# Tuning a nanobody against a WxcM-like protein

The target is a WxcM-like domain-containing protein from Methanocalculus sp.

Target sequence: MDDICLKREKHIRDDGWLCELVSSKYSDEPFTGIHTYVVSVNPGCSRADHYHKKKEEWISITSGRVILSLEWVQGGRREEIVLDAESEGCRIIYIMPFVAHKIQNVSQGSSSIIVFSTMPEEEGDTIPYHIG

Starting nanobody, numbered sequentially along the chain: QVQLQESGGGLVQAGGSLRLSCAASGRISMIIRRGWYRQAPGKERELVATIVMNGKTNYADSVRGRFTIARDNAKNTVYLQMNSLNPEDTAVYYCNARRLTSTGPSSDEYWGQGTQVTVSS

Backbone model:
């Protein structure tokens, strides 16, 4: 698991919290020129259930609570990771090409994820894949 | 933790071509740079070509236009296509990978065992 996770500083105050995701205090090489977006997942819903041929992704939870399921389609390795925005720390999870992923919202409200991607969506890059 | 295996080296006549392969296995997640270096007898190891996470490539001036680095994500393999070879390209070629560590700003570097390329006149 530590082979796919970057740990980040979280600062907790009376008015909320702050996660430092990209900063010169860490290696910022993979984040130069990166495509960034936020994904929302409604209660009871899941997203993704696919893998990419080229796209690499770094994800971090910004609100709510999700189960991230990962499956290396060529090696059979499988991981399940609980991401909770209210946890003491924050993490960035790396998803390499040919790793299928699914994000399942397990909170009562909406959950959201920030995604740092090496490229915008490209036709033919995203392959549907059901994680069992 | 990361194992790199080169293949494809050998003897070739000047003007010829060769393709080197470097397969990566083990803890290959978060590899942010793959590359090729070479070392001729009595010389320091020198950079030949790199490819980084977003696909951007970089080449030494001595090989630009003749060598091409490429990546196959399905096989976790990096290739070096070497065209228009000359005797000065004779060296041991090493593949290299740089992987981020989980907590620090530092990265780990990994090297293959090397593969001999000999270009005869």
């Amino acid at each position: 698991m530590d082979d796919i996770c970057l740990k980040r500083e979280k600062h907790i105050r009376d008015d909320g919290w702050l996660c430092e995701l990209v900063s010169s205090k860490y290696s910022d090489e993979p984040f130069t020129g990166i495509h960034t977006y936020v994904v929302s997942v409604n209660p009871g819903c899941s997203r993704a259930d696919h893998y990419h041929k080229k796209k690499e992704e770094w994800i971090s939870i910004t609100s709510g609570r999700v189960i991230l399921s990962l499956e290396w389609v060529q090696g059979g390795r499988r991981e399940e990771i609980v991401l909770d925005a209210e946890s003491e720390g924050c993490r960035i999870i790396y998803i390499m090409p040919f790793v299928a992923h699914k994000i399942q919202n397990v909170s009562q409200g909406s959950s959201s994820i920030i995604v740092f991607s090496t490229m915008p969506e490209e036709e033919g890059d995203t392959i549907p894949y059901h994680i069992g | 933790q990361v194992q790199l295996q080169e293949s494809g080296g050998g003897l070739v006549q000047a003007g010829g071509s060769l393709r080197l392969s470097c397969a990566a296995s083990g803890r290959i997640s978060m590899i942010i740079r793959r590359g090729w270096y070479r070392q001729a007898p009595g010389k320091e190891r020198e950079l030949v070509a790199t490819i980084v996470m977003n696909g951007k490539t970089n080449y030494a001036d001595s090989v630009r236009g003749r060598f091409t680095i490429a990546r196959d994500n399905a096989k976790n393999t990096v290739y070096l296509q070497m065209n228009s070879l000359n005797p000065e390209d004779t060296a041991v070629y090493y593949c290299n990978a740089r992987r981020l560590t989980s907590t620090g700003p530092s990265s780990d570097e990994y090297w293959g065992q090397g593969t001999q390329v000999t270009v005869s006149s």

All structures and outcomes here are computed, and no experiment supports the predicted interface quality.

## CDR1 and the target's hydrophobic patch

The first round changes the binder's methionine 30 to phenylalanine, for a large predicted loss. Met30 lies against the target's Asp3, Ile4, Cys5, Leu6, Trp58 and Tyr94, whereas the variant cannot be placed reliably. A flexible chain probably fits among these residues better than a rigid ring.

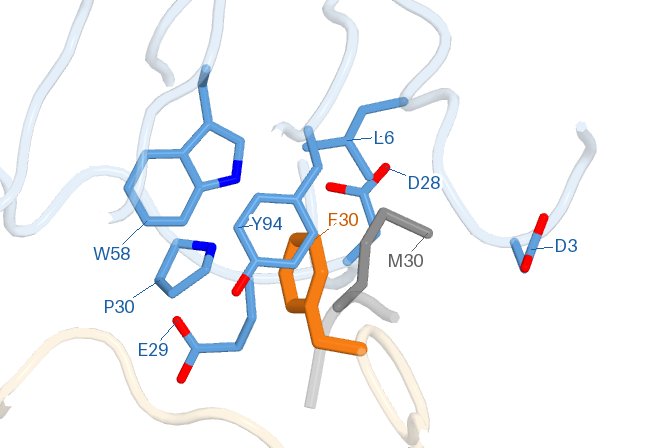
Methionine 30 to phenylalanine near target Leu6, Trp58 and Tyr94, with the old side chain gray, the new one orange and target residues blue. Here and below, any dashes link polar atoms that lie close in one sampled model; only those that persist from model to model count as bonds in the text.

Replacing isoleucine 28 with threonine also brings a large predicted loss. Ile28 rests on the target's Met96, and with threonine the binding arrangement becomes uncertain. The smaller, more polar side chain likely makes a poor partner for methionine.

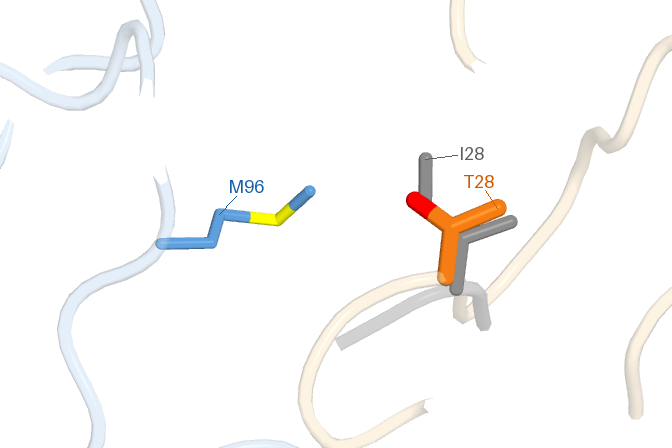
Isoleucine 28 to threonine by target Met96, overlaid on the earlier pose.

## Contacts across the three loops

In CDR3, proline 105 to histidine gives a predicted gain and becomes the baseline. Histidine keeps proline's contact with target Tyr26 and adds a hydrogen bond from its own backbone to target Ser27. Proline lacks a backbone NH, so removing it may matter as much as adding histidine. The gain comes even though the binder's Ser29 and Met30 let go of target Asp3.

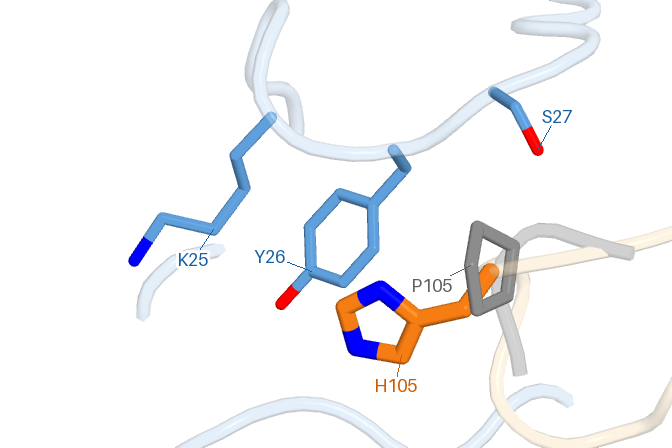
Proline 105 to histidine beside target Lys25, Tyr26 and Ser27.

On this new baseline, methionine 30 to phenylalanine is again a large predicted loss. Methionine's contacts with target Ile4, Cys5, Leu6, Trp58 and Tyr94 give way to an unreliable model, so the CDR3 change has not made the ring acceptable.

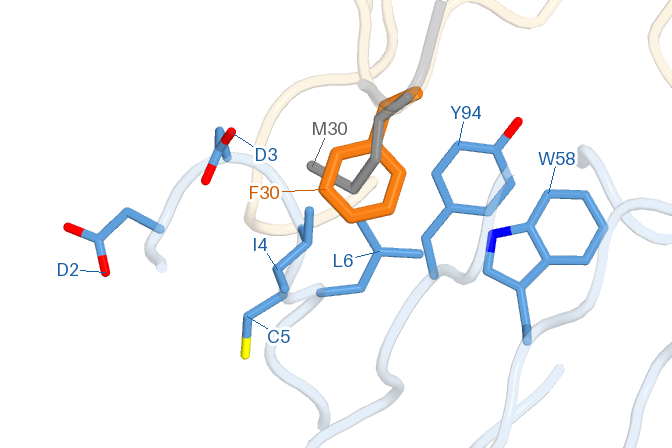
Methionine 30 to phenylalanine with target Ile4, Leu6, Trp58 and Tyr94.

Changing arginine 99 to histidine produces a large predicted loss. In the baseline, this CDR3 arginine hydrogen-bonds to the backbone of target Asp3, but the variant has no dependable docking position. Histidine is shorter and mostly neutral, and may be unable to reach the same partner.

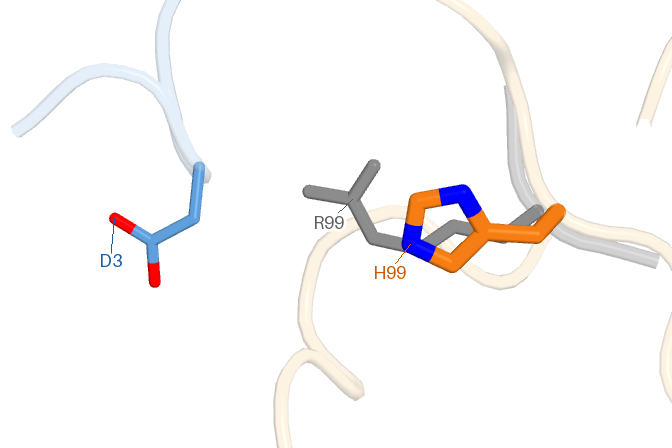
Arginine 99 to histidine near target Asp3, overlaid on the earlier pose.

A predicted gain follows from asparagine 54 to glycine in CDR2, and the baseline takes it on. Asn54 only grazes target Thr32, while Gly54 makes a backbone hydrogen bond to target Glu56. Glycine's small size and conformational freedom probably let the loop approach that acid.

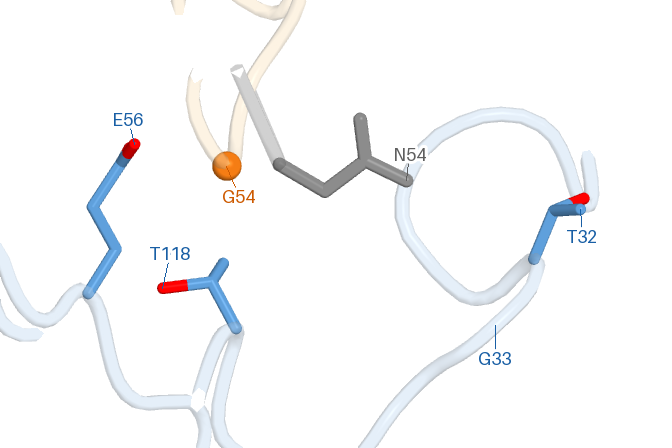
Asparagine 54 to glycine with target Thr32, Glu56 and Thr118.

With arginine 99 to tyrosine, the predicted loss is large. The hydrogen bond to the target's Asp3 backbone dwindles to a glancing contact, and binder Ser29 leaves target Tyr94. The ring's hydroxyl seems no substitute for arginine's flexible, charged hydrogen-bond donor.

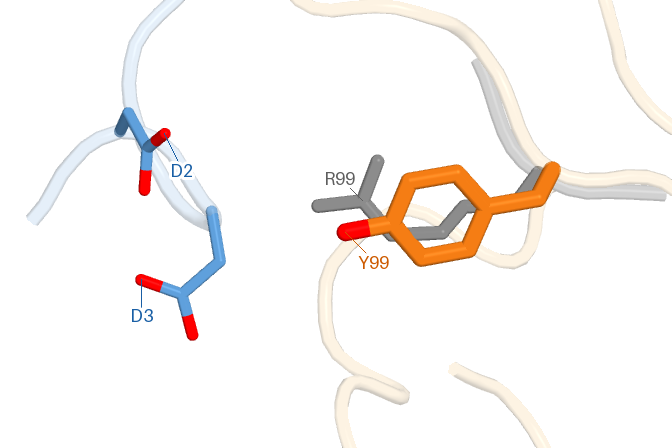
Arginine 99 to tyrosine near target Asp2 and Asp3.

Arginine 27 to lysine leaves the prediction essentially unchanged, so the baseline keeps arginine. Lysine still leans on target Asp3 but drops the salt bridge to target Asp2. That bridge appears dispensable, at least while the position stays positively charged.

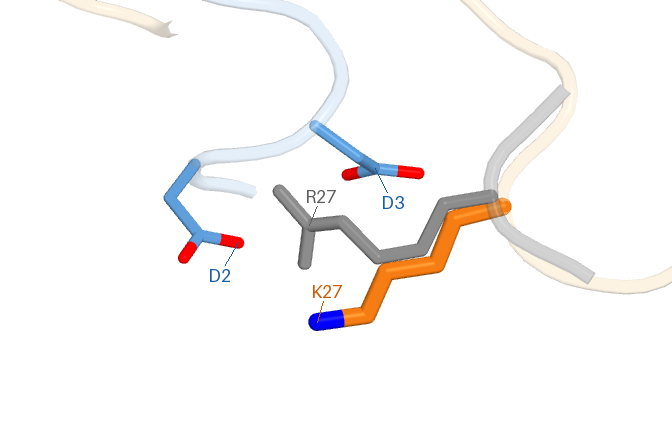
Arginine 27 to lysine beside target Asp2 and Asp3.

The next round, glycine 104 to valine, results in a large predicted loss. Gly104 skims target Leu6, Arg8, Tyr26 and Ser27, while valine finds no lasting partner. Binder Ser29 and Met30 regain target Asp3, but Arg99 loses its bond there and Ser29 loses target Tyr94. A branched side chain may distort this part of CDR3.

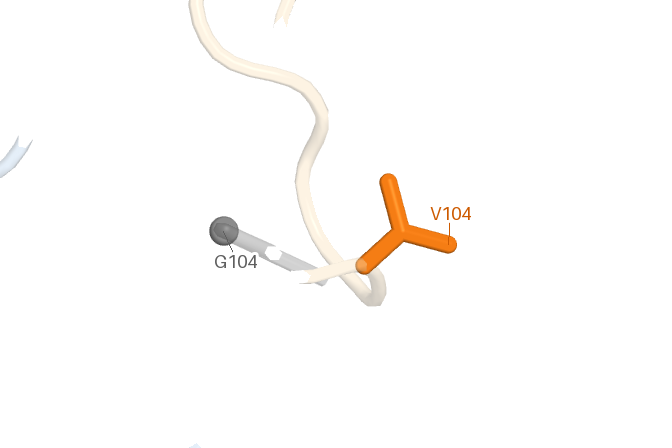
Glycine 104 to valine, with the old binder overlaid on the new pose.

Swapping isoleucine 32 to glutamate causes a large predicted loss too. Ile32 sits against target Pro30, and the variant yields no trustworthy complex. The replacement puts a negative charge on a nonpolar contact beside the target's Asp28 and Glu29, which plausibly repel it.

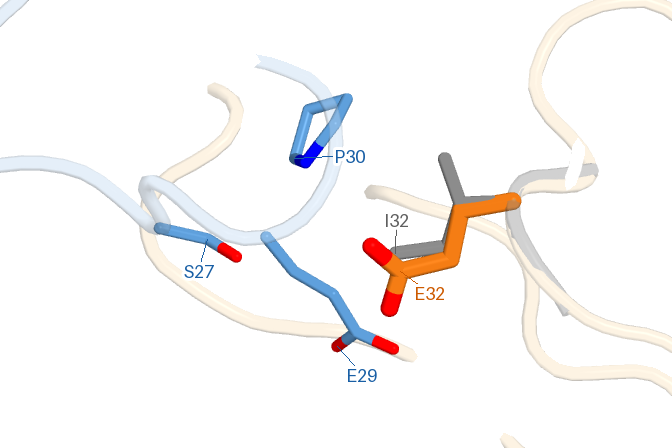
Isoleucine 32 to glutamate near target Ser27, Glu29 and Pro30, overlaid on the earlier pose.

Glycine 104 to tyrosine comes out as a predicted loss, milder than with valine. In place of glycine's light contacts, the ring touches target Tyr26 and Glu9 and hydrogen-bonds to the latter. Binder Met30 also picks up target Asp3, and His105 target Lys25. However, binder Arg27 and Arg99 lose target Asp3, and Ser29 loses target Tyr94. The new contacts apparently fail to pay for the rearrangement.

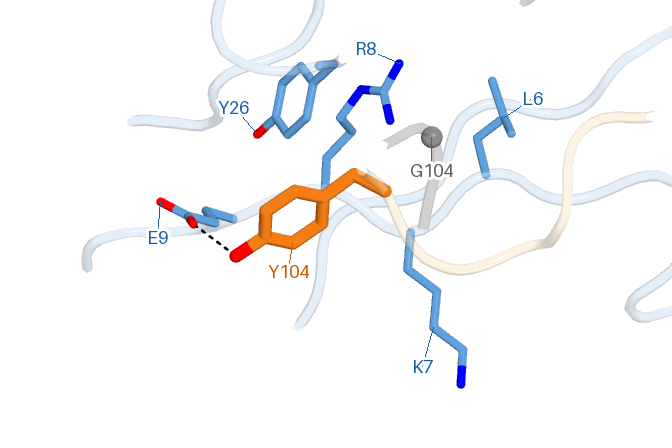
Glycine 104 to tyrosine with target Arg8, Glu9 and Tyr26.

## CDR1 against Trp58 and Tyr94

For methionine 30 to tyrosine, the result is a large predicted loss. Where methionine nestles between the target's Ile4 to Leu6 stretch and its Trp58 and Tyr94, tyrosine gives no settled arrangement. Together with phenylalanine, this suggests that the site accommodates aromatic rings badly.

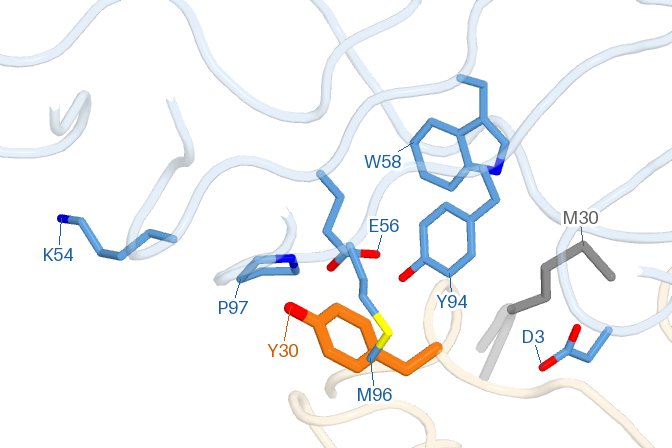
Methionine 30 to tyrosine with target Trp58, Tyr94 and Met96.

Methionine 30 to leucine is a predicted loss, though less severe. Leucine keeps target Ile4, Leu6 and Trp58 and adds Asp3, but misses Cys5 and Tyr94. Binder Ser29 also comes off that tyrosine. Hydrophobicity alone seems insufficient, since a shorter, branched chain cannot span the patch as methionine does.

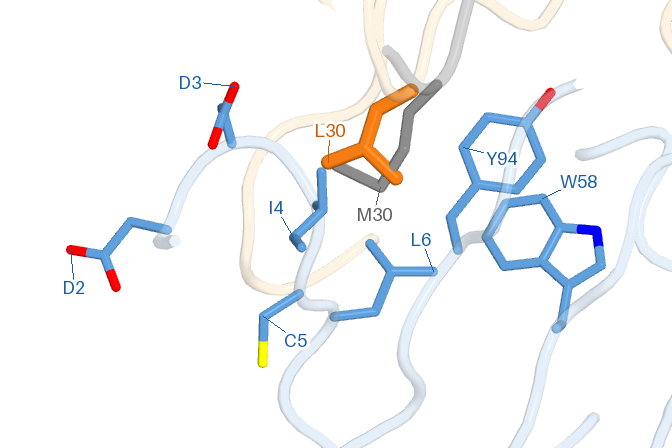
Methionine 30 to leucine with target Cys5, Leu6, Trp58 and Tyr94.

## CDR3 along the target's N-terminal stretch

Threonine 101 to arginine yields a predicted gain and joins the baseline. Both side chains merely brush target Leu6. Elsewhere, binder Ser29 recovers its hydrogen bond to the target's Asp3 backbone and Met30 touches Asp3 again, while Ser29 gives up target Tyr94 and Met53 gives up target Glu56. These mixed changes do not clearly explain the gain.

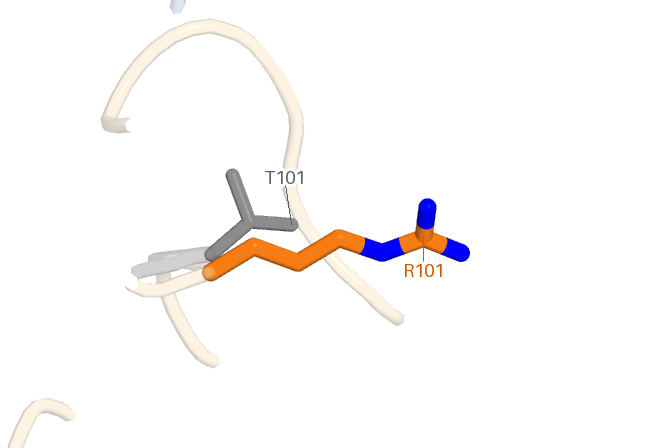
Threonine 101 to arginine, with no target residue close enough to draw.

Turning glycine 104 to leucine leads to a predicted loss. Leucine trades glycine's faint contacts for no stable ones, and binder Arg99 detaches from target Asp3. New contacts from binder Ser29, Leu100 and Ser102 to target Asp3, Asp28 and Cys5, respectively, do not compensate. All three replacements at 104 cost the Arg99 hydrogen bond, suggesting that glycine preserves the loop shape that positions it.

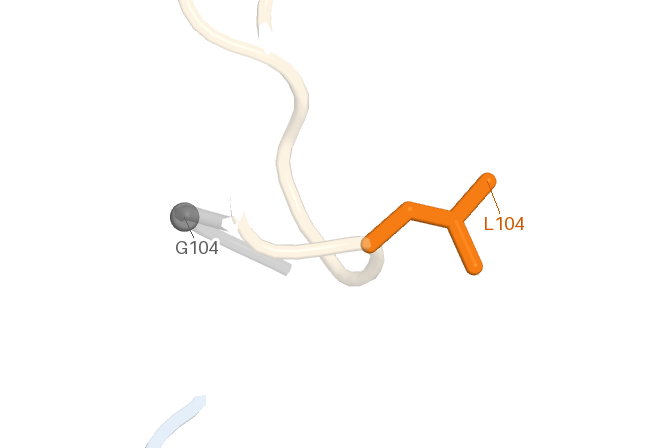
Glycine 104 to leucine, with the old binder overlaid on the new pose.

A large predicted loss accompanies arginine 99 to proline. Arginine both lies against target Asp3 and bonds to its backbone, whereas the proline variant cannot be docked with confidence. Like histidine and tyrosine, proline lacks the long, charged side chain, and it may also kink the loop.

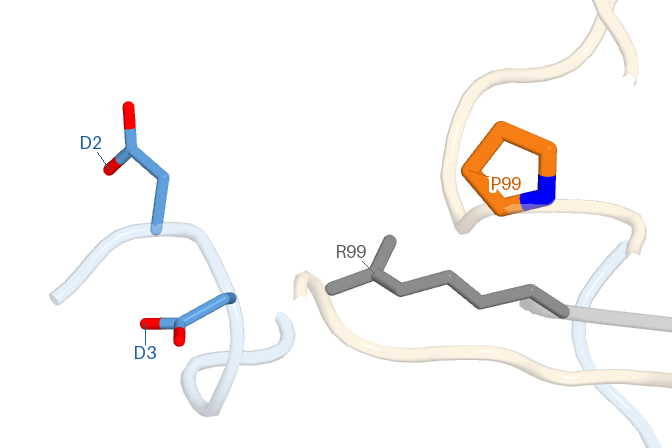
Arginine 99 to proline near target Asp2 and Asp3.

Serine 102 to tyrosine registers a predicted loss. Tyrosine retains serine's backbone-to-backbone hydrogen bond with target Lys7 and adds contacts with target Asp2, Cys5, Leu6 and Lys7. The contacts do not account for this result, which shows that touching more of the target need not improve a design.

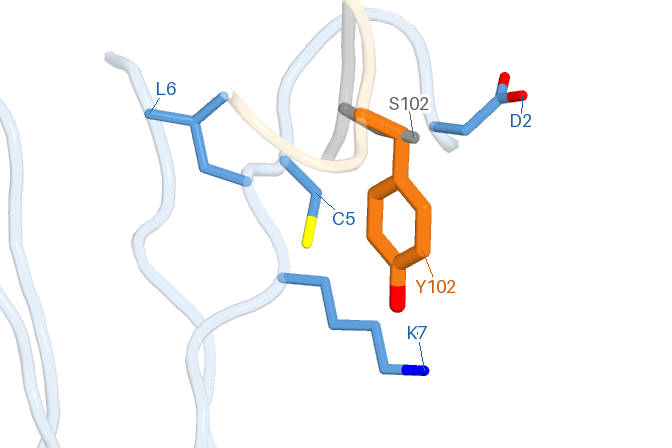
Serine 102 to tyrosine along target Asp2, Cys5, Leu6 and Lys7.

## The resulting interface

The best design carries proline 105 to histidine, asparagine 54 to glycine and threonine 101 to arginine. It is a large predicted gain over the start, with a confidently modelled interface.

Final sequence: QVQLQESGGGLVQAGGSLRLSCAASGRISMIIRRGWYRQAPGKERELVATIVMGGKTNYADSVRGRFTIARDNAKNTVYLQMNSLNPEDTAVYYCNARRLRSTGHSSDEYWGQGTQVTVSS

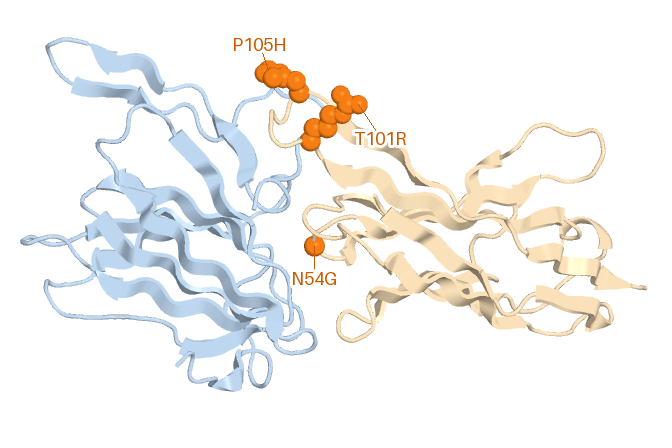
The final complex, with the target pale blue, the binder pale orange and the changed side chains as orange spheres.

## What this target wants from a binder

The predictions favor a nonpolar, closely fitted CDR1. Binder position 30 does best with methionine spanning target Ile4 to Leu6, Trp58 and Tyr94. Position 28 prefers isoleucine against target Met96, and position 32 prefers isoleucine near target Asp28 and Pro30. Position 27 accepts arginine or lysine.

In CDR2 and CDR3, they favor residues that allow hydrogen bonds involving the backbone: Gly54 to target Glu56, Arg99 to target Asp3, Ser102 to target Lys7 and His105 to target Ser27. Gly104 seems to support this arrangement, and Arg101 helps for unclear reasons.

The final model also has salt bridges from binder Arg71 to target Glu56 and from Arg98 to target Asp28. Binder Met53 meets target Trp58 and Tyr94, Leu100 meets target Leu6 and Pro30, and framework Asn73 and Ala74 meet target Phe98. None of these binder positions is varied here, so their importance is untested.

The predictions argue against rings or leucine at binder position 30, threonine at 28, an acid at 32, giving up arginine at 99, and added bulk at 102 or 104.